Interviewer: The target is an inorganic diphosphatase from the Terrabacteria group: MKPDLTFFLGQTVRVVVDRPLGSRHPRWPDLVYPVNYGELPGTVGGDGHPIDAYLLGWDRPVREARGVVTAVIVREDDAEDKLVVGRPGAHWTDAEIMKAVSFQEQYFQARAVR

The starting antibody Fv, numbered sequentially along each chain, is: VH: QVQLQESGPGLVKPSETLSLTCTVSGFSVRGNIWHWVRQAPGKGLEWLGVIHLHLGAKYNTPFTSRLTISVDTSKNQFSLKLSSVTAADTAVYYCARTKGDIFDHWGQGTLVTVSS VL: EIVLTQSPDFQSVTPKEKVTITCRASQSVGTGVHWYQQKPDQSPKLLIKHASTLISGIPSRFSGSGSGTDFTLTINSLEAEDAATYYCQQTKGLPKTFGQGTKLEIK

Backbone model:
């Protein structure tokens, strides 16, 4: 049973980036990260490691950021749900969120939950 | 419950093909990055290769002519075939996942002995 | 190919001692070195990622340091359960390579 990440909705969290916006996958360099992607330190996700998060609203690579959890990406076929963390005061539709994360989520049965 | 589990014959004759399957529970085989790693008795870890369903496979250089890794999405499994085996291929075989290129989940391992 | 060389190959240690294991890369790997523990008849277990980041649930007596070509794993006060073989692994590129291992035994 994977943890229910909806408890994070609306909270301000710190994300430490491990895949900066614009970075390339070291094994498949044609795969470019279109958003900053990282993890929430001190948390435990469905895979036993810190919860991963997409940062939306940053248009440059960053090492870390604080933002508001605006959605959970629920993967029906995988143990690892993800968070979507947005710039404070910014708003996105579900469609905009899913488009921003589709580079990775297209391979899963995933939906945004708010 | 997240789990990776290797299965296949424990004994393979020389010159034949070693076939193993990794059954994945709790992760989607489609969107994750999967590896085979082996360990000969009393020896260290040897990386064999990696696969992502849509991005393809990459193999360690000594194995490029003999090794195939593939994914079966209908069974949520991935597999290894190593052709033309010799006694040097006797090892414990592990399936594993990486996240950020770091092995964060391993199967329990299965011993395969190559013997006539 | 990036070769990782560990030192020592084997060490017999007394409980509560400080143990240091080294891993040297044949070329710079930045901080892309990770440490695994493998107990007999078990699969490897991740201890430390990115040279120095301790994995959640791993005792604080384990630590790592280094960058470039020289890396260390330290066990600050060895416990009997720490008897195992330790491997470093690099992630700068393919092929993915492991050090040859360092076996620790308890006296």
């Amino acid at each position: 049973m994977k943890p229910d990440l909806t408890f994070f909705l609306g909270q301000t969290v710190r994300v430490v980036v491990d895949r900066p916006l614009g970075s390339r996958h070291p094994r498949w360099p044609d795969l470019v990260y279109p958003v900053n992607y990282g993890e929430l330190p001190g948390t435990v996700g469905g895979d036993g490691h810190p919860i991963d998060a997409y940062l939306l609203g940053w248009d440059r690579p960053v090492r870390e950021a604080r933002g508001v959890v605006t959605a959970v990406i629920v993967r029906e076929d995988d143990a690892e749900d993800k968070l979507v963390v947005g710039r404070p005061g910014a708003h996105w539709t579900d469609a905009e969120i899913m488009k921003a994360v589709s580079f990775q989520e297209q391979y899963f049965q995933a939906r945004a939950v708010r | 419950q997240v789990q990776l589990q290797e299965s296949g014959p424990g004994l393979v004759k020389p010159s034949e093909t070693l076939s193993l399957t990794c059954t994945v529970s709790g992760f989607s085989v489609r969107g994750n990055i999967w590896h085979w790693v082996r360990q000969a008795p009393g020896k260290g870890l040897e990386w064999l290769g990696v696969i992502h369903l849509h991005l393809g496979a990459k193999y360690n250089t000594p194995f490029t002519s003999r090794l195939t890794i593939s994914v079966d999405t209908s069974k949520n499994q991935f597999s290894l075939k190593l052709s033309s085996v010799t006694a040097a291929d006797t090892a414990v075989y592990y399936c594993a996942r990486t996240k950020g290129d770091i092995f964060d989940h391993w199967g329990q391992g299965t011993l395969v002995t190559v013997s006539s | 190919e990036i070769v990782l060389t560990q030192s020592p190959d084997f060490q017999s240690v007394t409980p509560k001692e400080k143990v240091t294991i080294t891993c040297r890369a044949s070329q710079s790997v930045g901080t892309g070195v990770h440490w695994y523990q493998q107990k007999p008849d078990q699969s490897p277990k991740l201890l430390i990622k990115h040279a120095s980041t301790l994995i959640s649930g791993i005792p604080s007596r384990f630590s790592g340091s280094g960058s470039g070509t020289d890396f260390t794993l330290t066990i600050n006060s060895l416990e009997a359960e720490d008897a195992a073989t330790y491997y470093c692994q690099q992630t700068k590129g393919l092929p993915k390579t492991f050090g040859q291992g360092t076996k620790l035994e308890i006296k």

Designer: All structures and effects on binding here are computed, not measured.

Interviewer: What does heavy Ile33Trp do in the first round?

Designer: The isoleucine rests against target Trp28. Replacing it is expected to hurt, so the parent sequence stays. The variant cannot be placed reliably, which leaves crowding by the larger ring as only a guess.

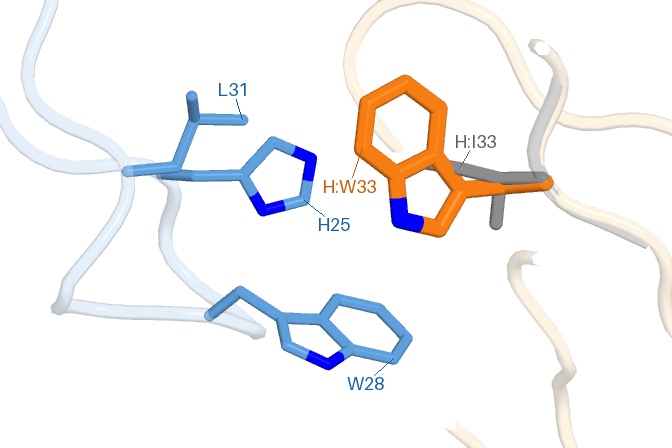
Heavy Ile33Trp near target His25, Trp28 and Leu31, with the old side chain gray, the new one orange and target residues blue. Here and below, any dashes link polar atoms that lie close in one sampled model; the text goes by what most predictions agree on, which may be fewer bonds.

Interviewer: And heavy Thr98Glu?

Designer: This CDR-H3 threonine has no stable target contact. Glutamate is expected to help and joins the parent sequence. It forms a salt bridge with target Arg27, the likely source of the gain, while heavy Lys99 adds a hydrogen bond to the backbone of target Pro50.

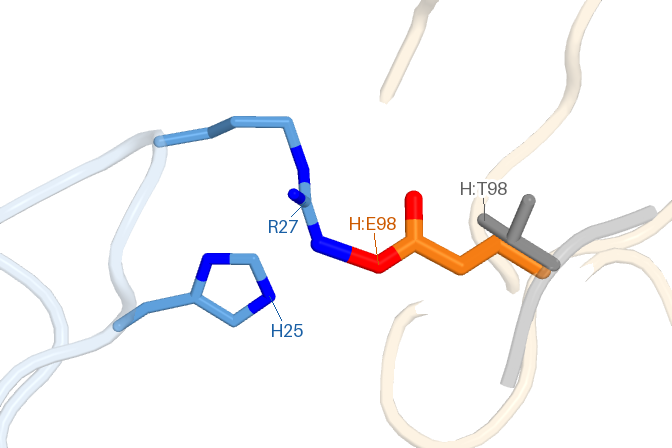
Heavy Thr98Glu with target His25 and Arg27.

Interviewer: What about heavy Asn32Ile, in CDR-H1?

Designer: The asparagine hydrogen-bonds to target Asp78. This substitution is expected to hurt badly and is dropped. No trustworthy structure emerges, but isoleucine's side chain cannot make that bond, a plausible cause.

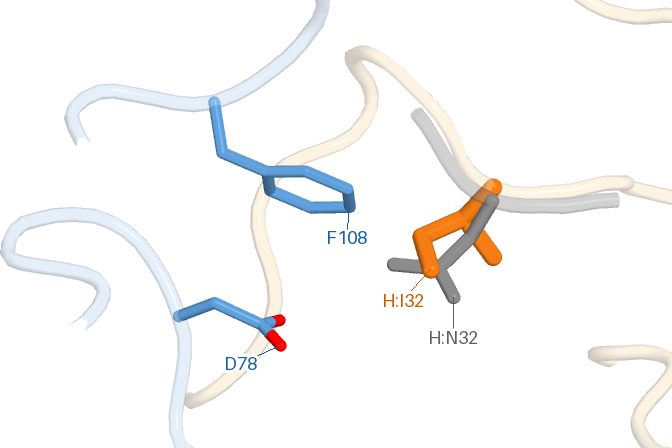
Heavy Asn32Ile with target Asp78 and Phe108.

Interviewer: How does heavy Asp104Ser fare?

Designer: This CDR-H3 aspartate lies against target His49, close to target Asp47. Serine is expected to help greatly and is carried forward. It keeps the His49 contact, and heavy Lys99 now touches that histidine too. Removing a negative charge beside Asp47 probably relieves repulsion.

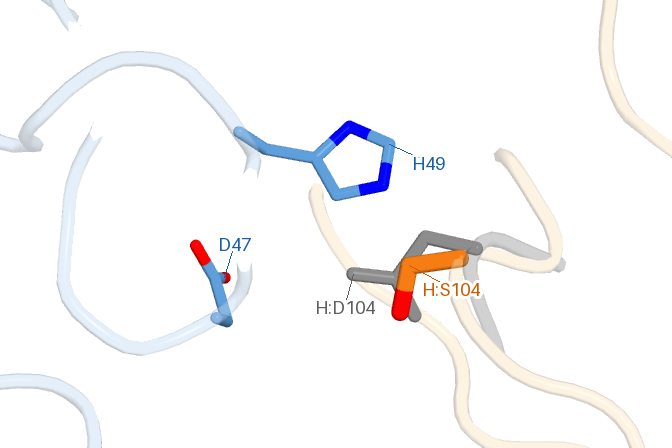
Heavy Asp104Ser with target Asp47 and His49.

Interviewer: And heavy Lys99Asn, in the same loop?

Designer: The lysine forms salt bridges with target Asp47, Asp52 and Glu80, touches His49 and bonds to the Pro50 backbone. Losing it is expected to hurt severely, so it stays. Asparagine still hydrogen-bonds to Asp47 and Glu80, but a short, neutral amide seems a poor replacement for a positive charge among these acids.

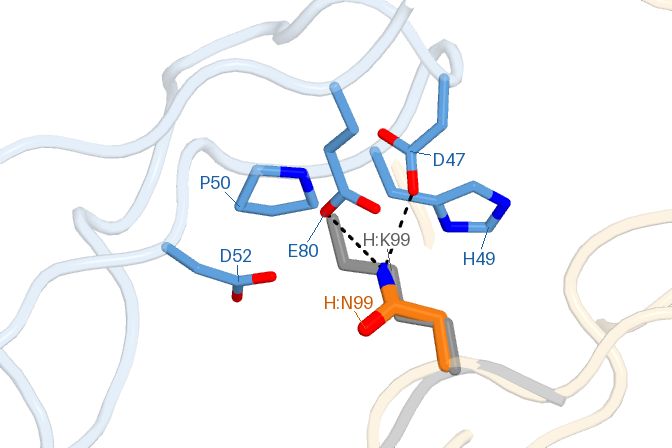
Heavy Lys99Asn with target Asp47, His49, Pro50, Asp52 and Glu80.

Interviewer: What happens with light Ser56Ile?

Designer: This CDR-L2 serine makes no consistent target contact. Predicted binding is about the same, and the parent sequence stands. Isoleucine reaches target Gly42 and Pro50, but heavy Lys58 loses contact with target Arg27 and Trp28, perhaps cancelling the gain.

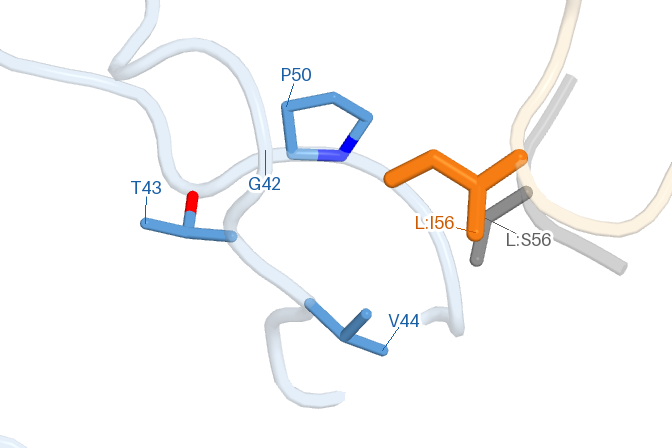
Light Ser56Ile with target Gly42, Thr43, Val44 and Pro50.

Interviewer: And heavy Arg30Met?

Designer: This CDR-H1 arginine hydrogen-bonds to the backbone of target Tyr107. Methionine is expected to make little difference and is not kept. It only grazes Tyr107, and heavy Phe27 loses contact with target Ala79, suggesting that neither interaction is essential.

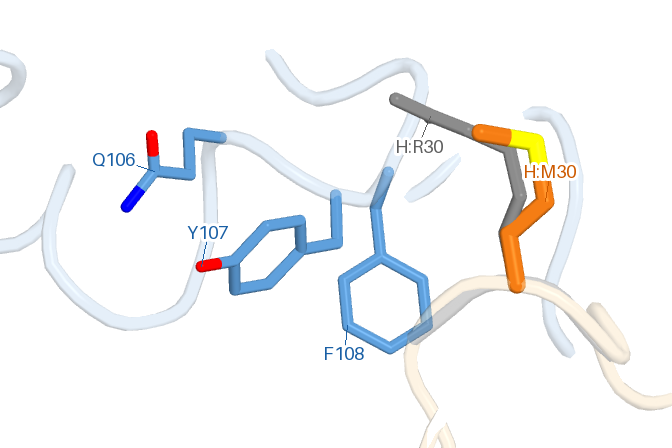
Heavy Arg30Met with target Gln106, Tyr107 and Phe108.

Interviewer: What does heavy Asp101Gly do in CDR-H3?

Designer: The aspartate pairs with target Arg19 and Arg27. Glycine is expected to hurt and is set aside. It makes no lasting contact, while heavy Lys58 loses its packing against target Trp28, as do light Leu94 and Lys96 against Arg27. The missing salt bridges probably matter, and a more flexible loop may contribute.

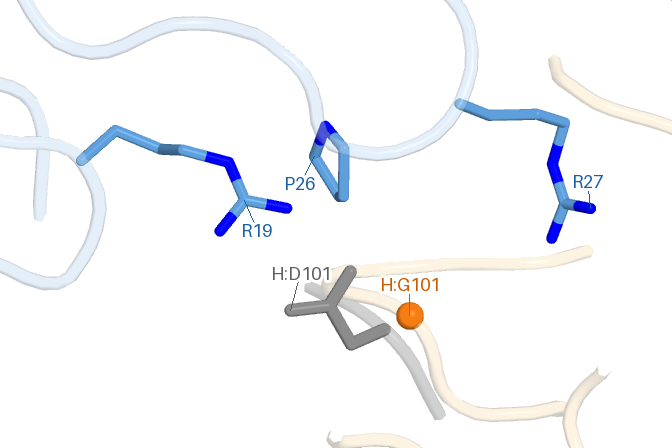
Heavy Asp101Gly with target Arg19, Pro26 and Arg27.

Interviewer: How about heavy Ile51Val?

Designer: This CDR-H2 isoleucine only brushes target Trp28. No real change is expected, so it remains. Valine is just as peripheral, which may explain the result, although heavy Lys58 loses contact with target Arg27 and Trp28.

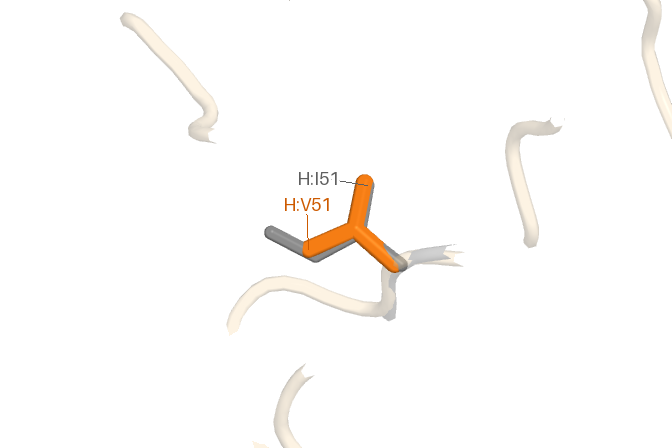
Heavy Ile51Val, with no target residue close enough to draw.

Interviewer: What comes of heavy Gly31Ala/Asn32Ser?

Designer: The glycine skims target Tyr107 and Phe108, and the asparagine bonds to target Asp78. Together the substitutions are expected to hurt greatly, and both are discarded. Alanine meets Phe108, and heavy Phe27 and Arg97 gain packing against target Glu80 and Asp47, respectively. However, serine has no steady partner, heavy Gly26 loses its backbone bond to target Ala79, and heavy Ser28 loses its backbone bond and packing with target Asp77. Losing asparagine may again be costly, but this round cannot separate the two substitutions.

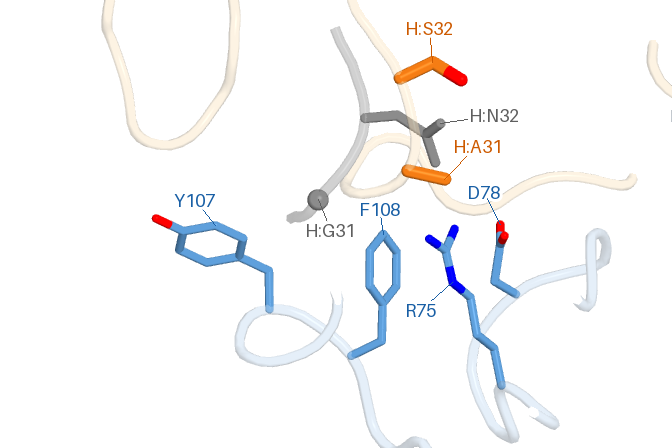
Heavy Gly31Ala/Asn32Ser with target Arg75, Asp78, Tyr107 and Phe108.

Interviewer: And light Gly32Asn?

Designer: This CDR-L1 glycine has no regular partner on the target. The substitution is expected to be neutral and is left out. Asparagine finds no partner either, probably because it sits too far away.

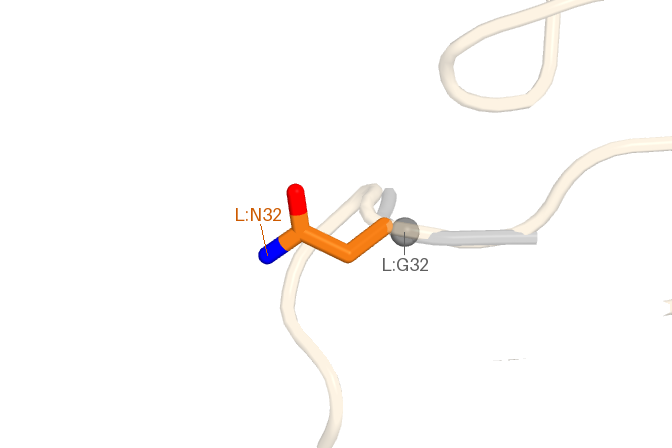
Light Gly32Asn, with no target residue near enough to show.

Interviewer: What about heavy Gly100Thr/light Leu94Glu?

Designer: The CDR-H3 glycine lacks a stable contact, while the CDR-L3 leucine leans on target Arg27. The pair is expected to help, and both enter the parent sequence. Threonine touches target Asp18, and glutamate keeps the Arg27 packing while adding a salt bridge. Heavy Asp101 gives up its own bridge to Arg27, and heavy Phe27 and Lys58 lose contact with target Ala79 and Trp28, respectively. The new interactions apparently outweigh those losses, though neither substitution can be credited alone.

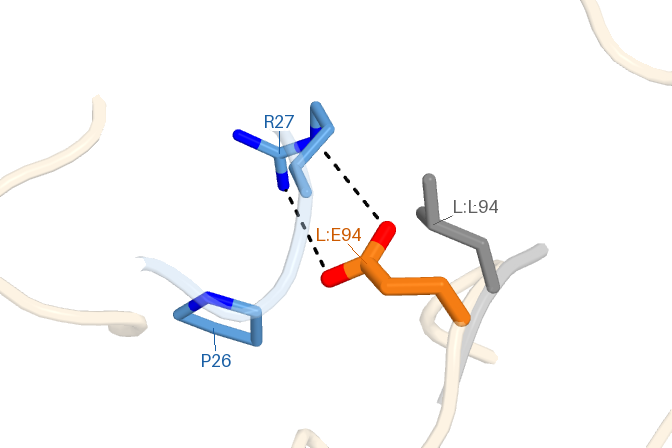
Light Leu94Glu with target Pro26 and Arg27.

Interviewer: How does heavy Ser28Asp/His35Phe turn out?

Designer: In CDR-H1, the serine touches target Asp77 and Phe108 and makes backbone-mediated hydrogen bonds with Asp77 and Asp78. The histidine hardly reaches target Arg27. The pair is expected neither to help nor to hurt, and is not adopted. Aspartate preserves those bonds, phenylalanine settles against Arg27, and heavy Asn32 meets Phe108. Heavy Arg30 loses its bond to target Tyr107, so gains and losses may balance.

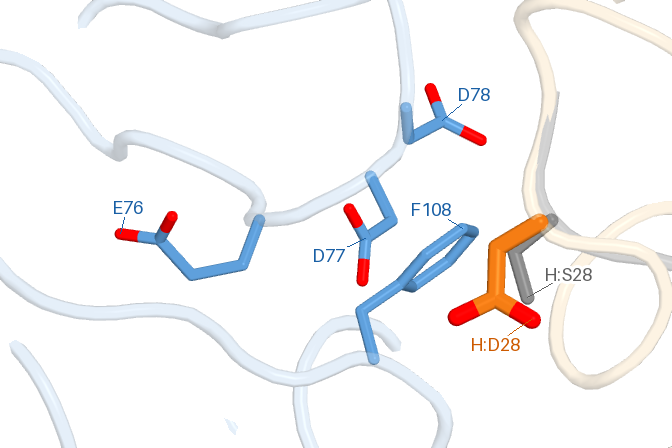
Heavy Ser28Asp with target Glu76, Asp77, Asp78 and Phe108.

Interviewer: And light Gly32Asn on the current parent sequence?

Designer: The glycine still has no steady contact. Predicted binding again changes little, so glycine stays. Asparagine still appears to be out of the target's reach.

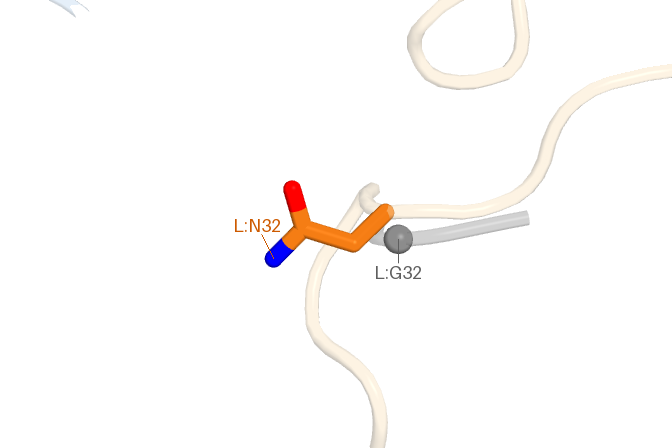
Light Gly32Asn, again with no target residue close enough to draw.

Interviewer: What does heavy His52Val do?

Designer: This CDR-H2 histidine sits against target Trp28 and Tyr107. Valine is expected to leave binding much as it is and is not retained. It touches only Trp28, with which heavy Lys58 regains contact and heavy Leu55 loses a hydrogen bond, possibly an even trade.

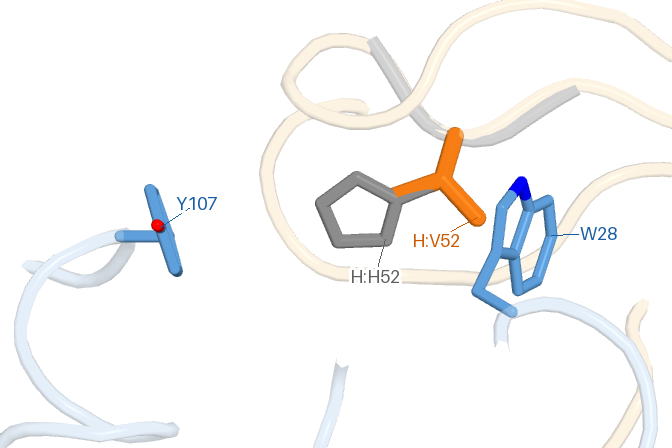
Heavy His52Val with target Trp28 and Tyr107.

Interviewer: Which variant ranks best overall?

Designer: The one combining heavy Thr98Glu/Gly100Thr/Asp104Ser with light Leu94Glu, predicted to bind far better than the start: VH: QVQLQESGPGLVKPSETLSLTCTVSGFSVRGNIWHWVRQAPGKGLEWLGVIHLHLGAKYNTPFTSRLTISVDTSKNQFSLKLSSVTAADTAVYYCAREKTDIFSHWGQGTLVTVSS VL: EIVLTQSPDFQSVTPKEKVTITCRASQSVGTGVHWYQQKPDQSPKLLIKHASTLISGIPSRFSGSGSGTDFTLTINSLEAEDAATYYCQQTKGEPKTFGQGTKLEIK

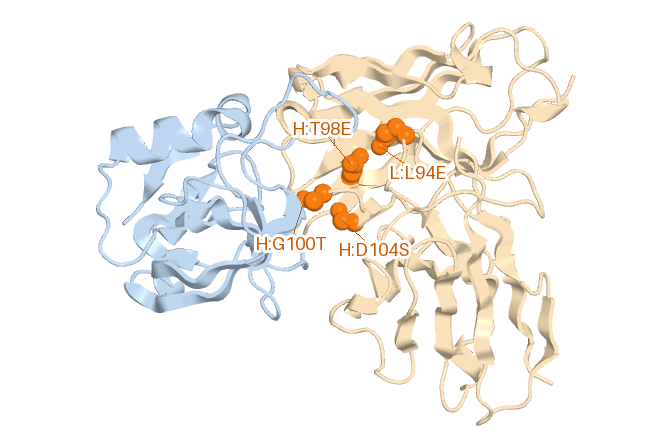
The whole final complex, with the target pale blue, the binder pale orange and side chains that differ from the start as orange spheres.

Interviewer: What does this target want from a binder?

Designer: The predictions favor matched charges, especially in CDR-H3. The target's acidic patch of Asp47, Asp52 and Glu80 suits positive heavy Arg97 and Lys99, with a small neutral residue at heavy 104. Target Arg19 and Arg27 suit acids at heavy 101 and 98, respectively, and possibly light Glu94, assessed only alongside heavy Thr100.

They also favor heavy Asn32 bonding to target Asp78, and isoleucine over tryptophan at heavy 33, against target Trp28. Avoid placing an acid beside target Asp47, removing the charge at heavy 99 or 101, or giving up heavy Asn32. Extra hydrophobic contact alone, as at light 56, brings no predicted gain.